Designing a nanobody against an alphaproteobacterial cupin

How does a binder cover a surface that is part oily and part charged? This site on a cupin from Alphaproteobacteria mixes hydrophobic side chains with acids, a lysine and histidines, spread over strands and loops. Burying hydrocarbon is generally favorable, but a polar group that loses its water needs a new partner.

The target sequence is: MALQHAKSGEVIHLGALAPERGAAGTAALVKSDRFEAIHLVVPAGSTIPPHHVAGYLTLHCLEGRVTLGPTNIALGAGDWVYLERGDQHSVQGIEDARLLLTILFDTPPTP

The starting nanobody, of 113 residues, is: QVQLVESGGGLVQPGRSLRLSCAASGYRSIMYLGAWYRQAPGKQRELVASIDIFLKTKYADSVKGRFTISRDNGKNTVYLQMNSLKPEDTAVYYCNVNYGEYWGQGTQVTVSS

Co-folded model of the target and the binder:
Amino acid sequence: MALQHAKSGEVIHLGALAPERGAAGTAALVKSDRFEAIHLVVPAGSTIPPHHVAGYLTLHCLEGRVTLGPTNIALGAGDWVYLERGDQHSVQGIEDARLLLTILFDTPPTP
Amino acid sequence: QVQLVESGGGLVQPGRSLRLSCAASGYRSIMYLGAWYRQAPGKQRELVASIDIFLKTKYADSVKGRFTISRDNGKNTVYLQMNSLKPEDTAVYYCNVNYGEYWGQGTQVTVSS
């Protein structure tokens, strides 16, 4: 079940989100022409294979633990990292994890 | 303005193979789910295969062992390899991204002698 997108000024309590397990629990919190914010659910033992996005990506681990490949960067609860445009990365769940991802787009979408 | 562009359809004899591709042009976010549906004349659109961000797959019983779905996140592309094609596989095949968020226009697959 996808979450409703947040409205401007609406407070989202990230710790209170009750994620479904697996990819079905992953959903956008906000989509705009400048950025997208995503609540990402990564079960222990699962791996998102190498990928990149069209822009800068920030990852904030809210709960659990993941590693980012290929550099094996560890993220636990409270940890934050950003990746530059075009950097490929993978995400491996070490413990059942939830992350806040923010994608900052390089350019506005074509109208 | 995201467009899903399907390719790889056509007319083939039974027993042959086709490979469908679906490229998500203009897509800038994360593809949580890639899927292929099909619709034969007079029938409801049915799920053929899906693949999630963790590469977990689901298949319709009628295609298990013959069809393989895959994805290339670097190209935002979803593929459907269709082996051992049968006349009953004849349909328009539609690409779907993110649980119905985006749909392609469809590509015709016709399997006949």
């Amino acid at each position: 079940m996808a979450l409703q997108h947040a409205k401007s000024g609406e407070v989202i309590h990230l710790g209170a989100l009750a994620p479904e397990r697996g990819a079905a629990g992953t959903a956008a919190l906000v989509k705009s022409d400048r950025f997208e914010a995503i609540h990402l659910v990564v079960p222990a033992g699962s791996t998102i294979p190498p990928h990149h996005v069209a822009g800068y990506l920030t990852l904030h681990c809210l709960e659990g633990r993941v590693t980012l490949g290929p550099t094996n960067i560890a993220l636990g609860a409270g940890d934050w990292v950003y990746l530059e445009r075009g950097d490929q990365h993978s995400v491996q769940g070490i413990e059942d994890a939830r992350l806040l991802l923010t994608i900052l787009f390089d350019t506005p979408p074509t109208p | 303005q995201v467009q899903l562009v399907e390719s790889g359809g056509g007319l083939v004899q039974p027993g042959r193979s086709l490979r469908l591709s679906c490229a998500a042009s203009g897509y800038r976010s994360i593809m949580y789910l890639g899927a292929w549906y099909r619709q034969a004349p007079g029938k409801q659109r049915e799920l053929v295969a899906s693949i999630d961000i963790f590469l977990k797959t689901k298949y319709a019983d009628s295609v298990k062992g013959r069809f393989t779905i895959s994805r290339d996140n670097g190209k935002n592309t979803v593929y459907l390899q269709m082996n051992s094609l049968k006349p009953e596989d004849t349909a328009v095949y539609y690409c779907n991204v993110n649980y119905g968020e985006y749909w392609g226009q469809g590509t015709q697959v016709t399997v006949s002698s």

Every structure and binding outcome here comes from computational prediction, not measurement. Numbering runs sequentially along each chain and follows no antibody scheme. Each candidate carries one or more swaps in the binder and is compared with the template, the best design so far.

We begin with S29I in CDR1, the binder's first variable loop, where the serine hydrogen bonds to target E36. My read of the prediction is a probable loss in affinity, so the serine stays. The candidate has no reliably modelled pose, but isoleucine has no hydroxyl and presumably leaves the glutamate without this partner.

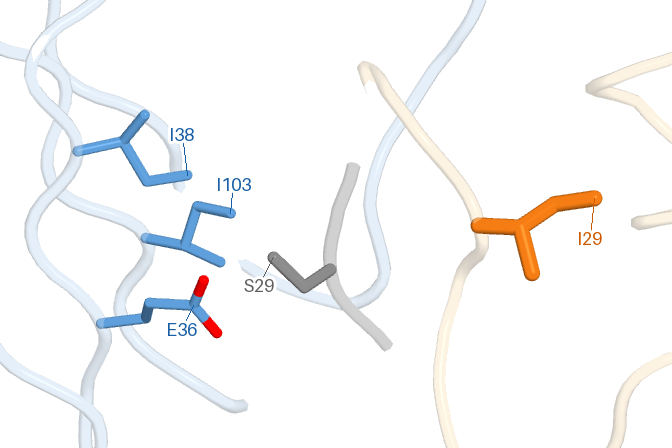
S29I overlaid on the template's pose, with the old side chain gray, the new one orange and target E36, I38 and I103 blue. Each close-up shows one of several predicted models, with close polar atoms joined by dashes; only those that persist from model to model count as bonds in the text.

Next door, I30S replaces an isoleucine that rests against target I38. Bearing this swap, the binder is predicted to bind less strongly, and the template stands. Its placement is uncertain, though a small polar side chain is probably a poor cover for a hydrophobic strand residue.

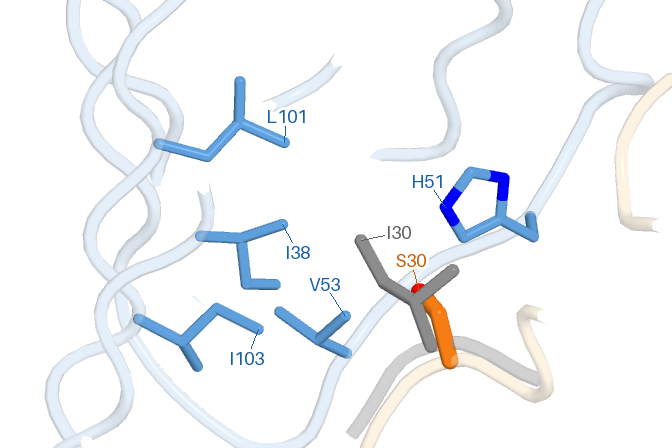
I30S, with target I38, H51, V53, L101 and I103.

R28H changes a CDR1 arginine that lies against target A54, F105 and P109 and hydrogen bonds to the backbone of T107. The result is a looser predicted binder than the template, and it is set aside. No dependable contacts emerge. Histidine is shorter and may be unable to combine packing with a reach to the target backbone.

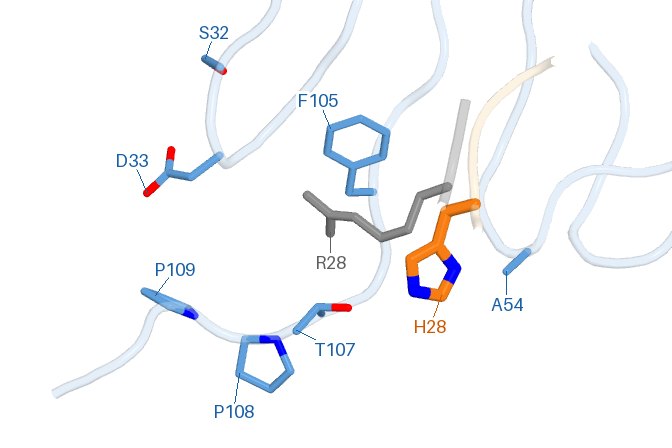
R28H, with target D33, A54, F105, T107 and P109 among its neighbors.

In CDR2, D52Y replaces an aspartate that touches target A23. For this binder, the swap is predicted to hinder binding, so the aspartate remains. The pose is unresolved, and we can only suggest that a large ring fits badly where the short acid sits.

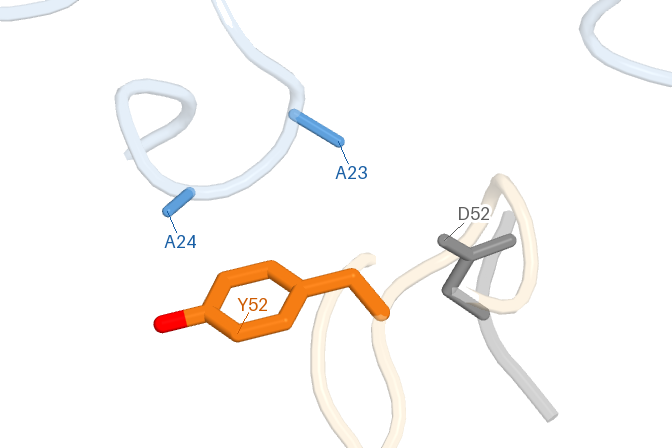
D52Y beside target A23 and A24.

S29K puts a lysine in place of the serine that bonds to target E36. If this swap is made, binding is expected to be far poorer, and we keep the template. Lysine beside glutamate looks attractive on paper, yet no convincing complex results. A salt bridge needs suitable geometry as well as opposite charges, and lysine may be too long for a gap that serine spans.

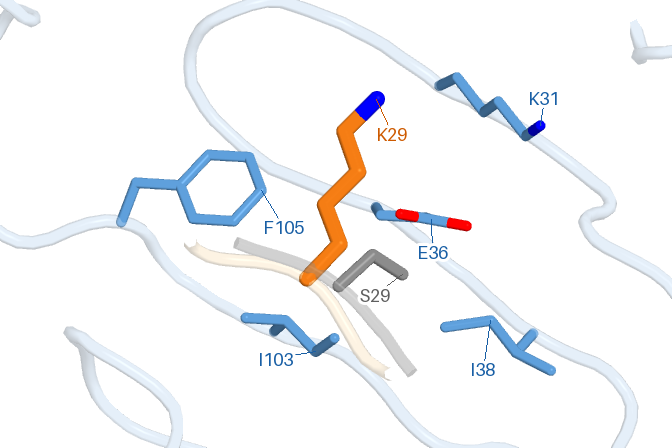
S29K, with target K31, E36, I38, I103 and F105.

R28Y+D52Y changes both the arginine lying on target A54, F105 and P109 and the aspartate touching target A23. The computed binding call is a large loss, and neither swap is kept. There is no trustworthy pose to inspect. D52Y alone is already unfavorable, and the deeper loss suggests that giving up the arginine adds to the damage.

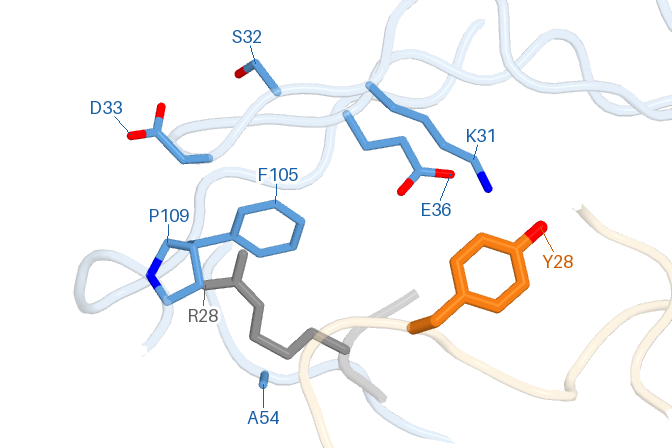
R28Y overlaid on the template's pose, near target D33, A54, F105 and P109.

S29M offers a flexible, uncharged side chain in place of the hydroxyl partner of target E36. My read here is a probable drop in predicted affinity, which leaves the template as it is. The binder cannot be placed with confidence. Flexibility apparently does not make up for added bulk and a missing hydroxyl.

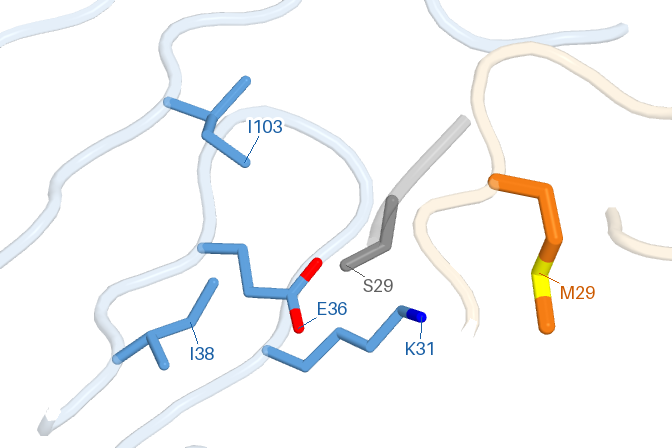
S29M, with target K31, E36, I38 and I103.

R28Y+Y32F alters two CDR1 residues, the arginine that reaches the backbone of target T107 and a tyrosine that contacts target T26 and I38. With these swaps, the binder is expected to hold the target less strongly, so both are dropped. The geometry is uncertain. Each swap removes a hydrogen-bonding group, but neither is tested alone, so we cannot divide the blame.

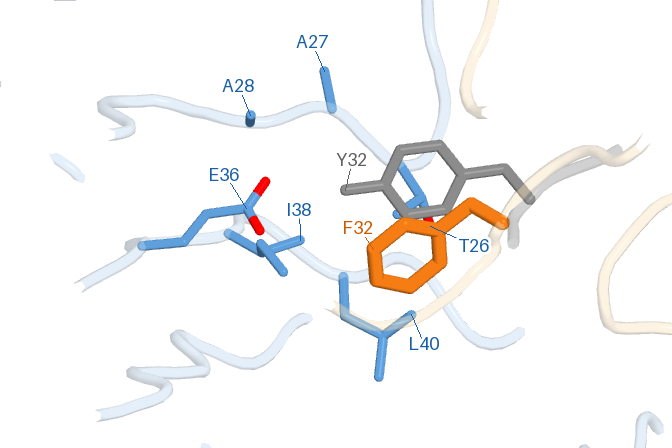
Y32F, with target T26, A27, A28, E36, I38 and L40.

Now S29L is evaluated, again replacing the serine bonded to target E36. The candidate is modelled as a looser binder than the template and is not kept. It too lacks a settled pose. With isoleucine, lysine, methionine and leucine all falling short, the likely requirement is small size, a hydroxyl, or both.

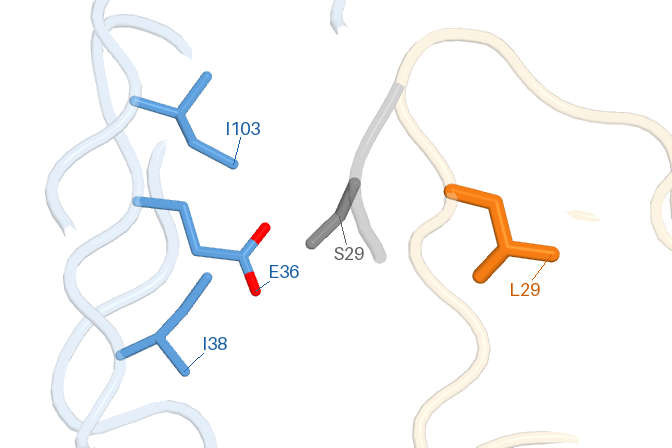
S29L beside target E36, I38 and I103.

F54L+N98D spans two loops. The CDR2 phenylalanine contacts target G22, A23, V42, P43, S46 and I48, while the CDR3 asparagine has no consistent partner. For this binder, the pair is predicted to help binding, and the candidate becomes the template.

Binder L54 covers a smaller patch, target P43, S46 and I48, and binder D98 just grazes target K31. Elsewhere, binder R28 gains hydrogen bonds to the backbones of target D33 and A54, binder I30 meets target H51, and binder D52 leaves target A23. The smaller leucine may let the loops settle differently, and the new acid may be drawn toward the lysine, but neither swap can be credited alone.

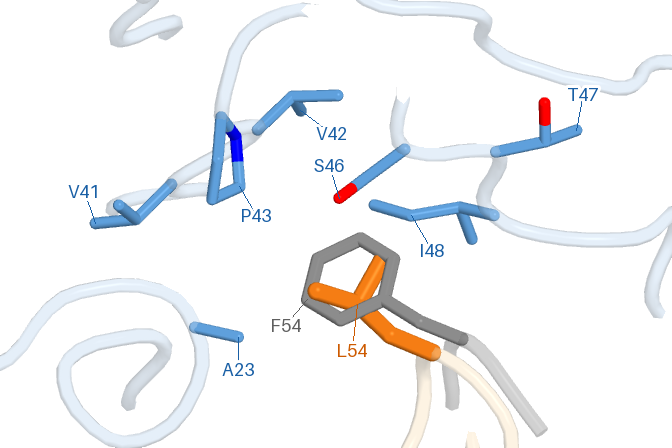
F54L, with target A23, V42, P43, S46 and I48 among its neighbors.

E101D shortens a CDR3 acid that forms a salt bridge with target K31. If it is made, modelled binding is likely to be better, so it is carried forward. The aspartate keeps the bridge, lies against that lysine and adds a hydrogen bond to target H5. Binder Y32 trades contacts with target E36 and I38 for packing against K31 and a hydrogen bond to the A28 backbone. Binder I30 gains target L101, while binder Y99 loses target M1. Plausibly, the same charge on a shorter arm draws the binder in around the lysine.

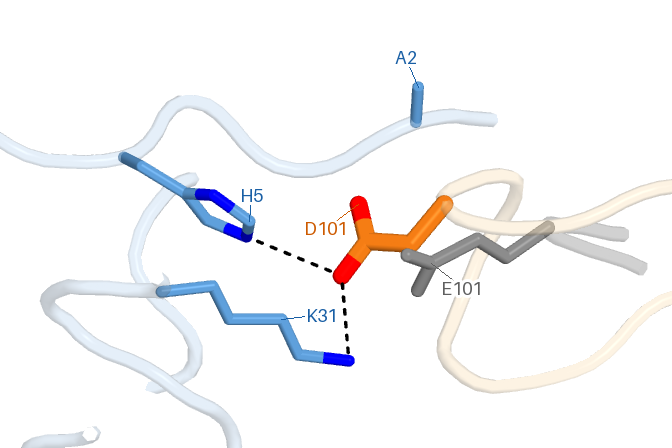
E101D, with target A2, H5 and K31.

R28F replaces an arginine that now lies on target A54 and F105 and hydrogen bonds to the target backbone at D33, A54 and T107. The predicted binding call is a loss, and arginine stays. Phenylalanine preserves the packing and the backbone-to-backbone bond with target A54, but loses the bonds to D33 and T107. This suggests that the arginine's polar tip matters, in keeping with the histidine and tyrosine candidates.

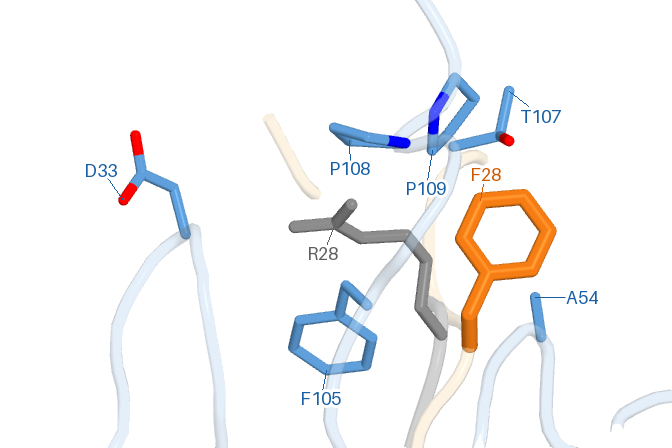
R28F, with target D33, A54, F105, T107, P108 and P109.

I30F enlarges the isoleucine now nestled among target H51, V53 and L101. I read the prediction as a probable large loss in affinity, so the template is unchanged. No credible pose is found. Since serine also fares poorly here, this hydrophobic spot seems to need filling while having too little room for a rigid ring.

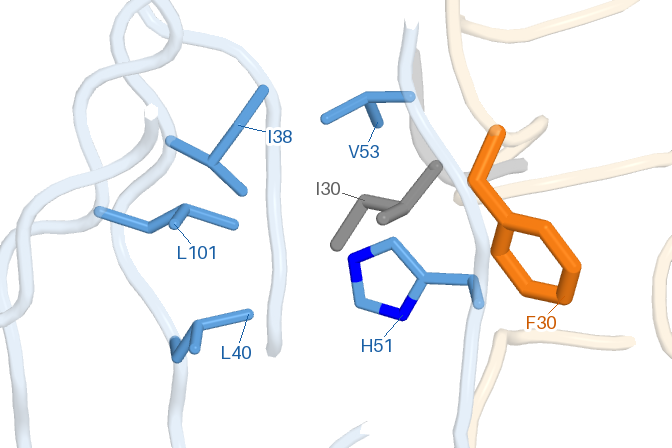
I30F, with target I38, L40, H51, V53 and L101.

D98Y replaces an aspartate that, in the current template, forms its own salt bridge with target K31. Bearing the tyrosine, the binder is predicted to bind far less strongly, and the acid is retained. The ring touches the lysine but cannot pair with its charge. Binder Y32 slips from target A28 and K31 back to E36 and I38, and binder I30 loses target L101. Several contacts gained with E101D are thus undone, which suggests that the two acids hold this arrangement together.

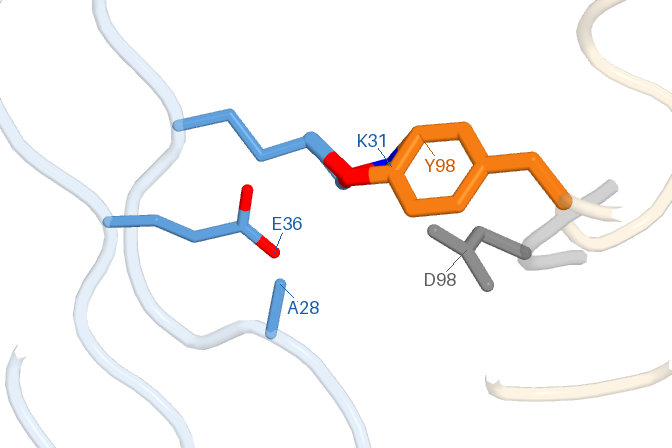
D98Y, with target A28, K31 and E36.

L33Y changes a CDR1 leucine that makes no lasting contact with the target. The resulting candidate is a tighter predicted binder than the template and takes its place. The tyrosine has no stable target contact either, although binder Y99 now rests on target A27. Direct contacts do not explain the gain, and an effect on loop shape is only a possibility.

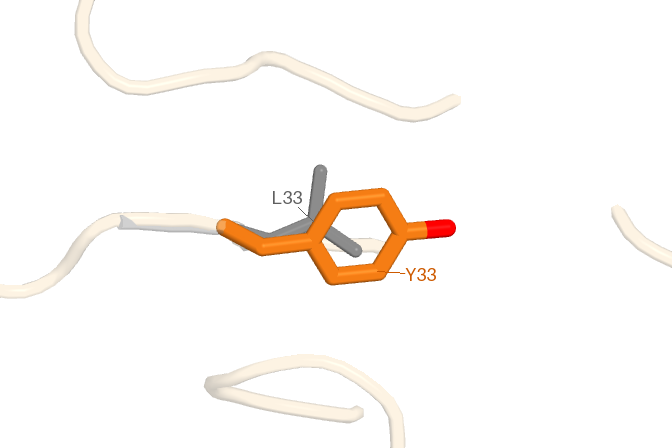
L33Y, with no target residue near enough to be drawn.

M31K replaces a CDR1 methionine that only brushes target H51. For this binder, the swap is expected to hinder binding severely, and methionine is kept. No reliable pose is available, and so light a contact hardly explains the result. The methionine may support the loop, or a positive charge may be unwelcome beside the target's histidines.

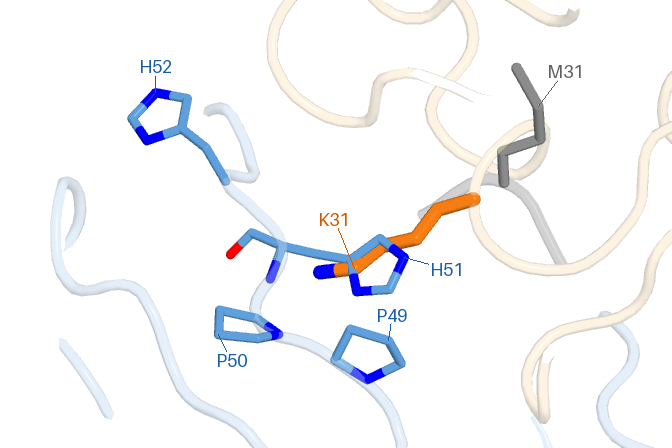
M31K overlaid on the template's pose, with target P49, P50, H51 and H52.

L55F enlarges a CDR2 leucine in glancing contact with target P49. If it is made, predicted binding is comparable, so the template keeps leucine. The ring does settle against the proline, a common pairing in proteins, but the added contact apparently brings no net benefit.

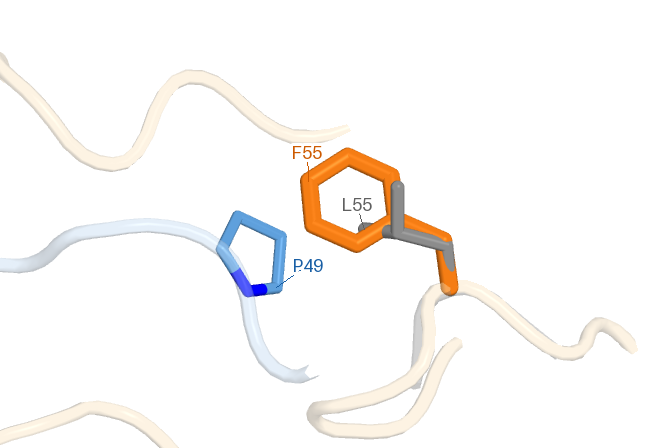
L55F beside target P49.

The best design overall carries L33Y+F54L+N98D+E101D. It has a confidently modelled interface and is predicted to bind far better than the starting nanobody.

Its sequence is: QVQLVESGGGLVQPGRSLRLSCAASGYRSIMYYGAWYRQAPGKQRELVASIDILLKTKYADSVKGRFTISRDNGKNTVYLQMNSLKPEDTAVYYCNVDYGDYWGQGTQVTVSS

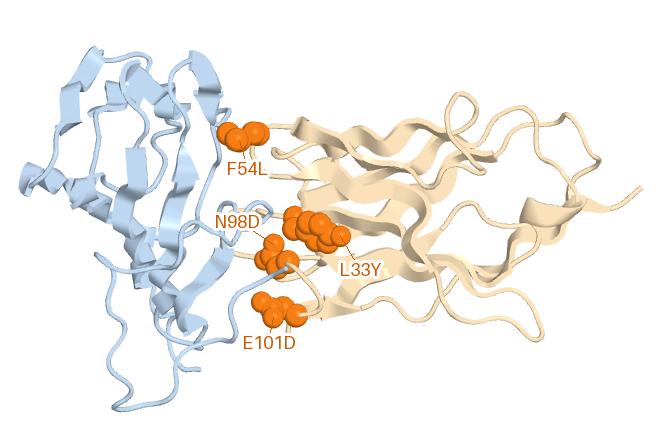
The final complex, with the target pale blue, the binder pale orange and the side chains changed from the start as orange spheres.

What does this target want from a binder? Around target K31, the predictions favor short acids at binder positions 98 and 101. Both form salt bridges with the lysine, and the latter also bonds to target H5. Binder Y32 lies along target T26, A27, A28 and K31 and bonds to the A28 backbone, with binder Y99 also on A27.

Elsewhere in CDR1, they favor arginine at 28 to combine packing with hydrogen bonding to the target backbone, a small serine at 29 for target E36, and a medium aliphatic side chain at 30 for target H51, V53 and L101. Binder M31 and Y33 are preferred despite little or no direct contact. In CDR2, the aliphatic I53 and L54 cover the patch around target I48, while the binder's framework N73 hydrogen bonds to target H51.

The predictions argue against rings at binder positions 28, 30, 52 and 98, bulkier side chains at 29, serine at 30 and lysine at 31. Overall, they favor moderately sized hydrophobic groups and polar groups of just the length needed to meet their partners.